Engineer: The target is acyl carrier protein from Burkholderia: MADSSSTRLDALDIDAVVRRLQQHSGDIVFEQRVSIPEADVLCCRYKGERFNVKFDLDYGVFVDRVGELSDEDIAEIVGWLTAV

The starting design is a 93-residue minibinder: PPKEMRERLSLGIHQIDNLTFLEVIKVWDERGGKMSEEELFKLGEKIYMKKLRKLLKEQGLPSEKDAKEITEERMKIVMAMIKLEVEAKKAAQ

Modelled complex:
Amino acid sequence: MADSSSTRLDALDIDAVVRRLQQHSGDIVFEQRVSIPEADVLCCRYKGERFNVKFDLDYGVFVDRVGELSDEDIAEIVGWLTAV
Amino acid sequence: PPKEMRERLSLGIHQIDNLTFLEVIKVWDERGGKMSEEELFKLGEKIYMKKLRKLLKEQGLPSEKDAKEITEERMKIVMAMIKLEVEAKKAAQ
């Protein structure tokens, strides 16, 4: 029953993640990037439902579930964005 | 905060960011979209402070000064996310 609204991404260079989002444009819609001194937020959709990738200066990189995406959907997204 | 402490707090901070954002958007929607930017910020700040105090206490780090300073920093991110979501929802109406 752990809160799964945010999932850590292992690693990463924001430009690499943007490239991965663009490579998966048939599935993921990358809508915009919000940049402030504290963080960059990549605003995305999968299956019409919102998620964010948040690159934080102090607290790491996480995928945040905004819309009604299942745990399996989030795992799929994370797999696509993670370098292996 | 020191690097080790930031790592300990990282999941909790991101969860609080996202949960605060979602709760503010829910209230905004329940009020028919009739909330000013100042009202959204004040609501978000209140929610964030409550959640952050709990996180810090759970981590053995209670500090009102730290809670206030972190909330001020994080609300910049949360508010940017709120403003974007409100604009998108208004455009879809």
């Amino acid at each position: 029953m752990a809160d799964s609204s945010s999932t850590r991404l292992d690693a990463l260079d924001i430009d690499a993640v943007v490239r991965r989002l663009q490579q998966h444009s048939g599935d993921i819609v990358f809508e915009q990037r919000v940049s402030i001194p504290e963080a960059d937020v990549l605003c995305c959709r999968y299956k019409g439902e919102r998620f964010n990738v948040k690159f934080d200066l102090d607290y790491g990189v996480f995928v945040d579930r905004v819309g009604e995406l299942s745990d399996e959907d989030i795992a799929e997204i994370v797999g696509w964005l993670t370098a292996v | 905060p020191p690097k080790e402490m930031r790592e300990r707090l990282s999941l909790g901070i991101h969860q609080i960011d996202n949960l605060t954002f979602l709760e503010v958007i829910k209230v905004w929607d329940e009020r028919g979209g009739k909330m000013s930017e100042e009202e959204l910020f004040k609501l978000g700040e209140k929610i964030y402070m409550k959640k952050l105090r709990k996180l810090l206490k759970e981590q053995g780090l209670p500090s009102e000064k730290d809670a206030k300073e972190i909330t001020e920093e994080r609300m910049k991110i949360v508010m940017a996310m709120i403003k974007l979501e409100v604009e998108a929802k208004k455009a879809a109406q």

Where do they meet?

Analyst: Binder helices 1 and 3 lie against the target's strands and neighbouring loops. There the target mixes hydrophobic side chains, including I36, Y59 and F62, with charged ones, including E38, R50, K54, D56 and D58. Every structure and binding effect we discuss is computed, not measured.

Engineer: In helix 1, D17 forms a salt bridge with target K54 near target D56, while N18 touches target D64 and the R65 backbone. What does D17P+N18Y do?

Analyst: Predicted affinity falls sharply, and no reliable pose emerges. Lost charge pairing, a proline-distorted helix or tyrosine's bulk could each be responsible.

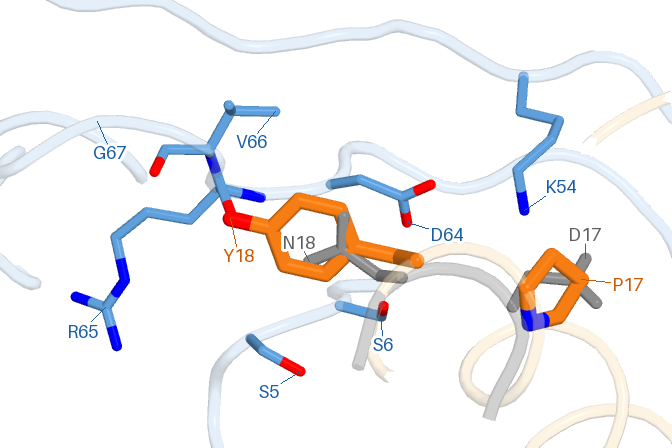
D17P+N18Y on the earlier pose, with old side chains gray, new ones orange, and target residues including K54, D64 and R65 blue. Only one of the repeated predictions is pictured each time, with dashes for its possible hydrogen bonds; the text goes by what most predictions agree on, which may be fewer bonds.

Engineer: And D17N alone, at that same contact with target K54?

Analyst: It ranks far worse and cannot be placed with confidence. Asparagine keeps roughly the same shape, so the negative charge probably matters.

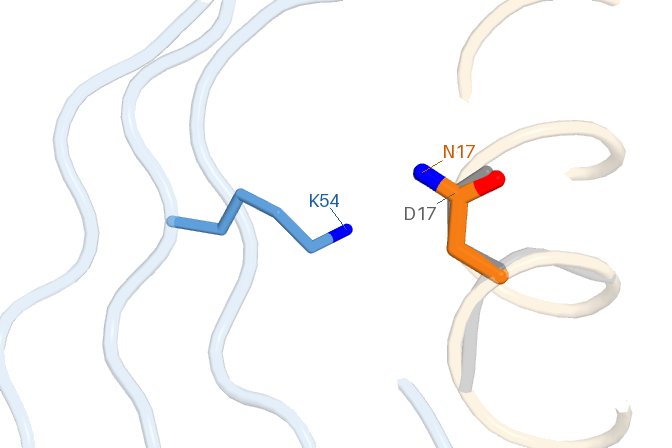
D17N on the earlier pose, beside target K54.

Engineer: In helix 3, I77 rests against target I36, E38 and A39, and L84 against target Q32. How about I77S+L84F?

Analyst: The pair is predicted to be strongly deleterious, leaving the pose uncertain. Serine may give up hydrophobic packing, but neither swap is isolated.

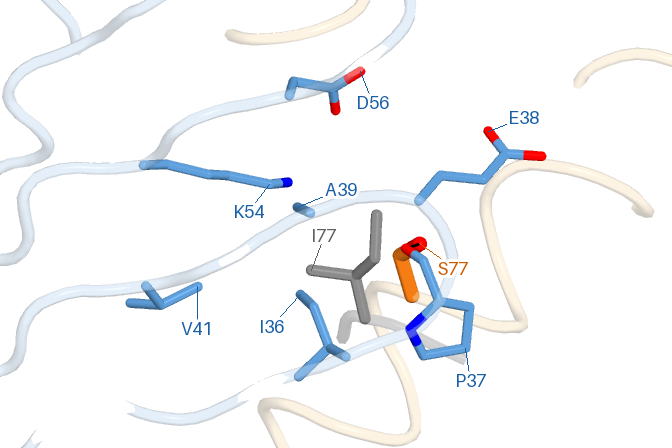
I77S near target I36, E38 and A39.

Engineer: S10, in helix 1, hydrogen-bonds to target R8 and touches target Y59 and F62. What about S10K?

Analyst: It ranks worse. Lysine pairs with target D10 and still touches Y59, which apparently does not repay losing the R8 and F62 contacts.

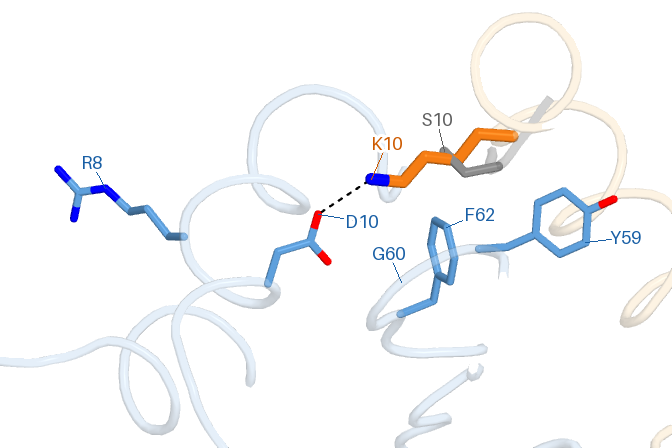
S10K among target R8, D10, Y59 and F62.

Engineer: E73, in helix 3, touches target E38 and lies near the negative target D58. How does E73Q fare?

Analyst: Predicted affinity rises, making this mutant the incumbent, the design that further swaps build on. Glutamine hydrogen-bonds to target D58, probably turning repulsion into attraction.

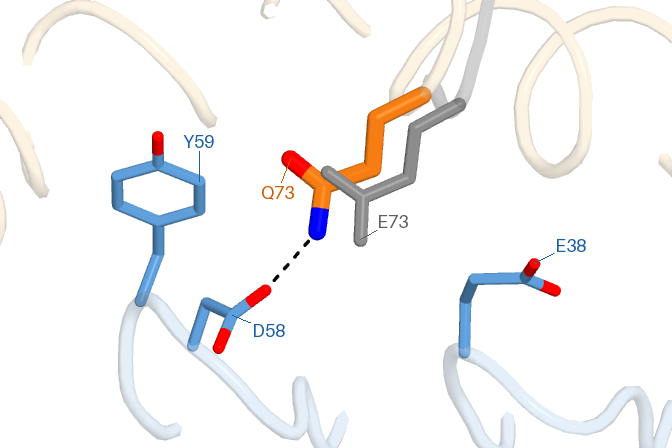
E73Q with target E38, D58 and Y59.

Engineer: A80, also in helix 3, contacts target I36. What happens with A80L?

Analyst: It is predicted to be neutral and is not kept. Leucine reaches target V34 as well, but extra packing here seems to add little.

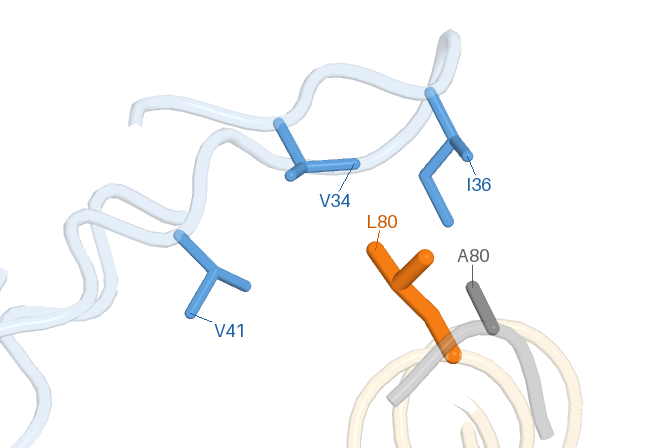
A80L beside target V34, I36 and V41.

Engineer: On that helix, K76 and E85 form salt bridges with target E38 and R50, respectively. What of K76H+E85G?

Analyst: It ranks about level, so the incumbent stays. Histidine hydrogen-bonds to target E38, while glycine has no lasting contact. A new bridge from binder R6 to target D58 may offset the losses.

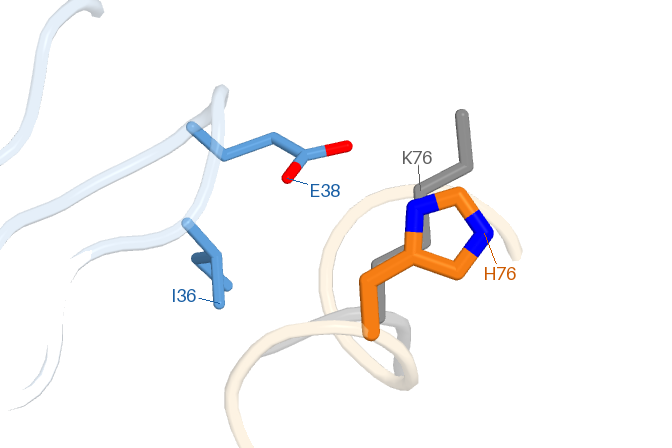
K76H near target I36 and E38.

Engineer: Binder E58, in helix 2, has no stable target contact. Does E58K matter?

Analyst: Predicted affinity hardly moves, and the swap is dropped. Lysine finds no steady partner either, which probably explains the indifference to charge.

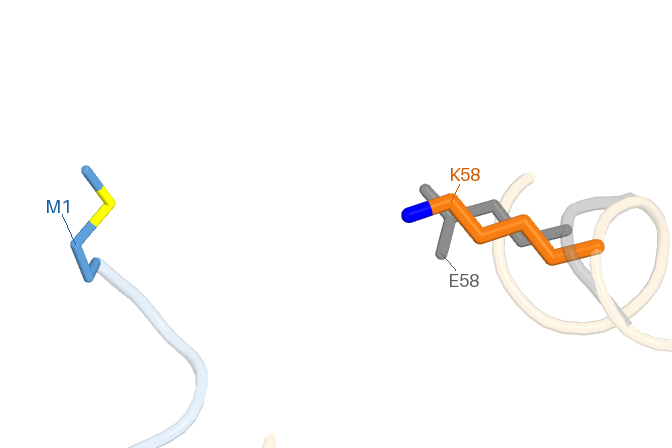
E58K with target M1.

Engineer: Back at S10, with its contacts to target R8, Y59 and F62, what does S10P do?

Analyst: It ranks better and joins E73Q in the incumbent. The pose shifts: the backbones of binder L9 and P10 hydrogen-bond to target Y59, and binder N18 bonds to target D64. Proline often disrupts helices, but here it may favor a better seating.

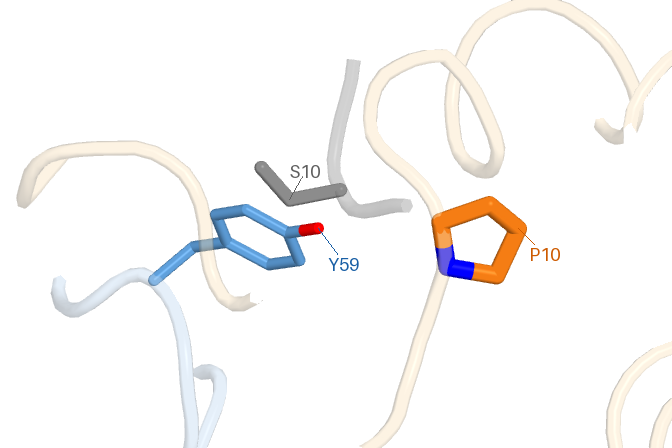
S10P beside target Y59, with the old binder laid onto the new pose.

Engineer: M81, in helix 3, leans on target R50. And M81Q?

Analyst: Predicted affinity falls. Glutamine hydrogen-bonds to target N52 instead, apparently a poor trade for methionine's nonpolar packing against the arginine.

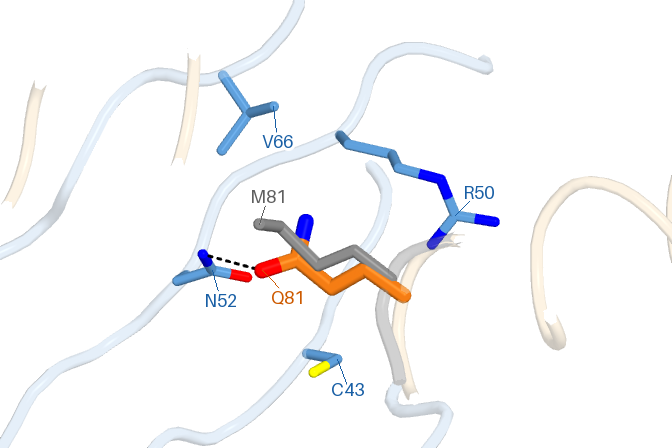
M81Q among target C43, R50, N52 and V66.

Engineer: R74, in helix 3, now pairs with target E38 but sits near the positive target K54. How does R74N rank?

Analyst: About the same, leaving the incumbent unchanged. Asparagine only grazes target I36. Losing an attraction and a repulsion together may cancel out.

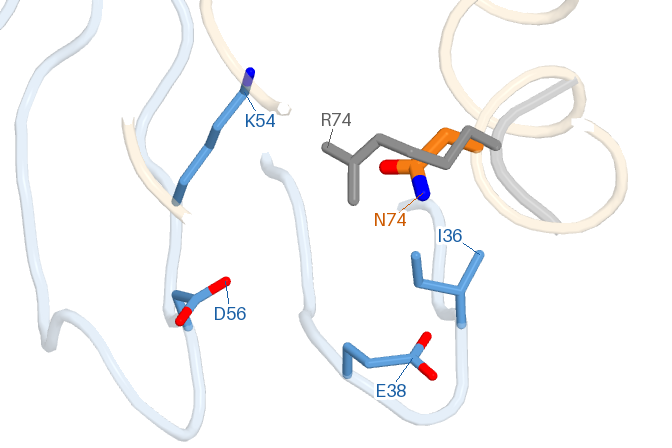
R74N with target I36, E38, K54 and D56.

Engineer: In helix 1, E7 lacks a steady partner and D17 still pairs with target K54. What about E7Q+D17N?

Analyst: Predicted affinity falls steeply. Q7 remains unengaged, and N17 scarcely reaches target K54. Given the earlier result for D17N alone, the lost salt bridge is the likely cause.

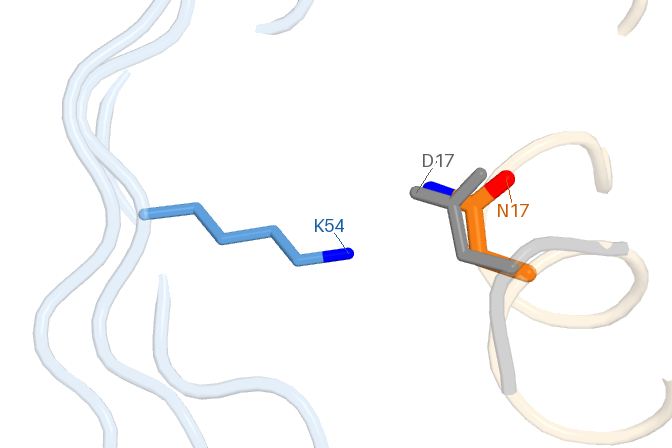
D17N next to target K54.

Engineer: Binder R8, in helix 1, touches target D58. What does R8Y bring?

Analyst: It is predicted to be neutral and is set aside. Tyrosine lies against target Y59 instead, seemingly an even exchange.

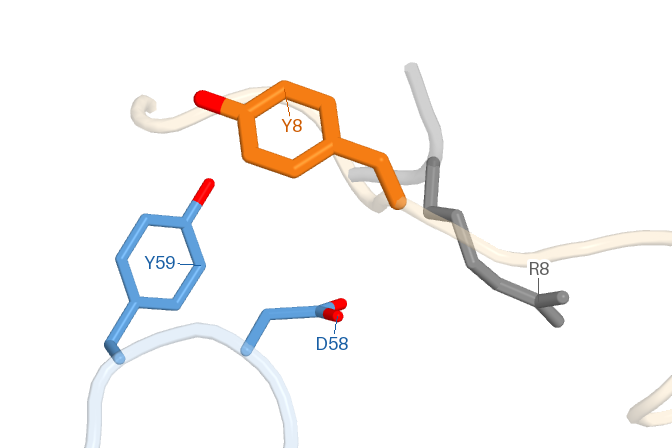
R8Y beside target D58 and Y59.

Engineer: Binder Q73 now rests against target P37. How does Q73R compare?

Analyst: It ranks far worse. Arginine forms a salt bridge with target D58, but the pose shifts, breaking hydrogen bonds from binder L9 and P10 to target Y59, and from binder H14 to target K54. Accommodating the longer side chain may cost more than the bridge returns.

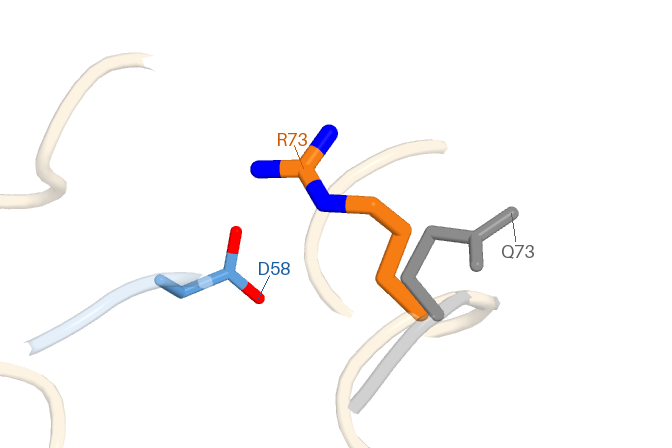
Q73R near target D58, with the old binder laid onto the new pose.

Engineer: Binder P10 bonds through its backbone to target Y59, and binder R74 pairs with target E38 near K54. What about P10R+R74N?

Analyst: The pair is predicted to be beneficial, and this mutant becomes the incumbent. R10 lies against target E38, D56 and D58, forming a salt bridge with D56, while N74 just brushes target I36. R74N alone ranks level, so the gain probably comes from R10 matching this acidic patch, perhaps helped by the removal of R74. Lysine at position 10, in the starting design, pairs with target D10 instead, so where the charge lands seems to matter.

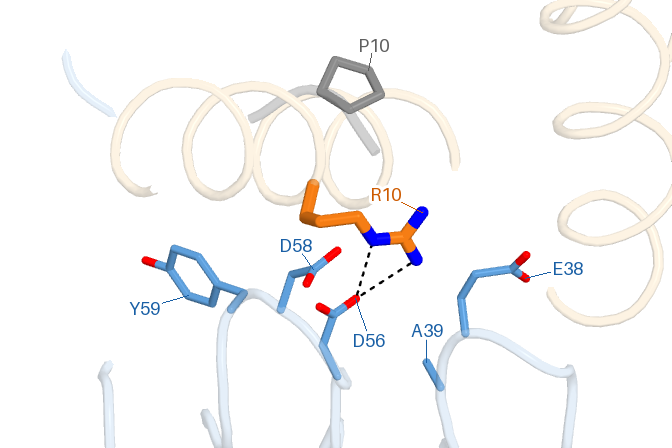
P10R among target E38, D56, D58 and Y59, with the old binder laid onto the new pose.

Engineer: Binder M81 still sits against target R50. What does M81R do?

Analyst: It is predicted to be severely deleterious, with no trustworthy pose. Repulsion from target R50 is plausible, and the glutamine result suggests that losing nonpolar packing also hurts.

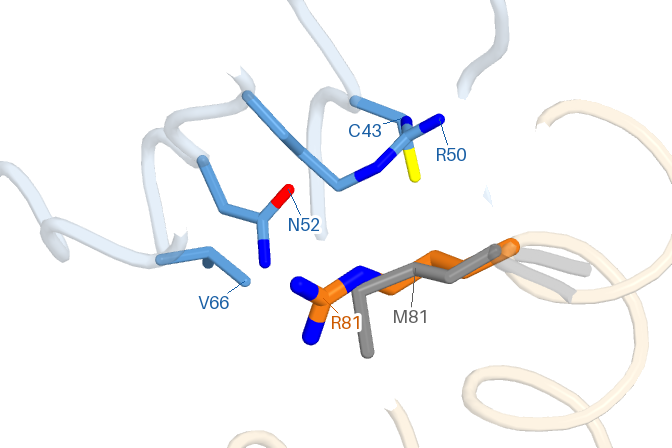
M81R on the earlier pose, near target C43, R50, N52 and V66.

Engineer: Which design ranks best overall?

Analyst: The one carrying S10R+E73Q+R74N, which ranks far better than the start and has a confidently predicted interface: PPKEMRERLRLGIHQIDNLTFLEVIKVWDERGGKMSEEELFKLGEKIYMKKLRKLLKEQGLPSEKDAKEITEQNMKIVMAMIKLEVEAKKAAQ

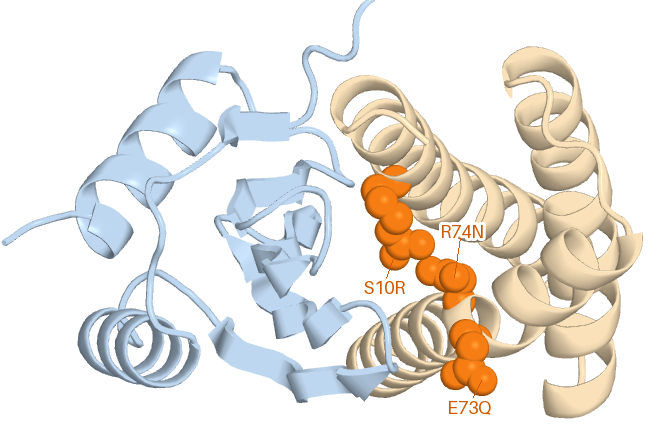
The whole final complex, with the target pale blue, the binder pale orange, and side chains that differ from the start as orange spheres.

Engineer: So what does this target want from a binder?

Analyst: On helix 1, the predictions favor aspartate at 17 facing target K54, and arginine at 10 reaching the acidic patch around target D56. Between them, binder H14 hydrogen-bonds to both of those target residues, though no swap tests it.

On helix 3, they favor neutral, polar glutamine at 73 over glutamate or arginine, and methionine at 81 against target R50. A hydrophobic residue at 77 probably suits target I36 and V41, although that evidence comes from a double mutant. Position 74 tolerates asparagine, and extra bulk at 80 adds little.

The predictions argue against removing the charge at 17 or putting polar or positive side chains at 81. They also discourage gaining a salt bridge at the expense of existing contacts, as in S10K and Q73R.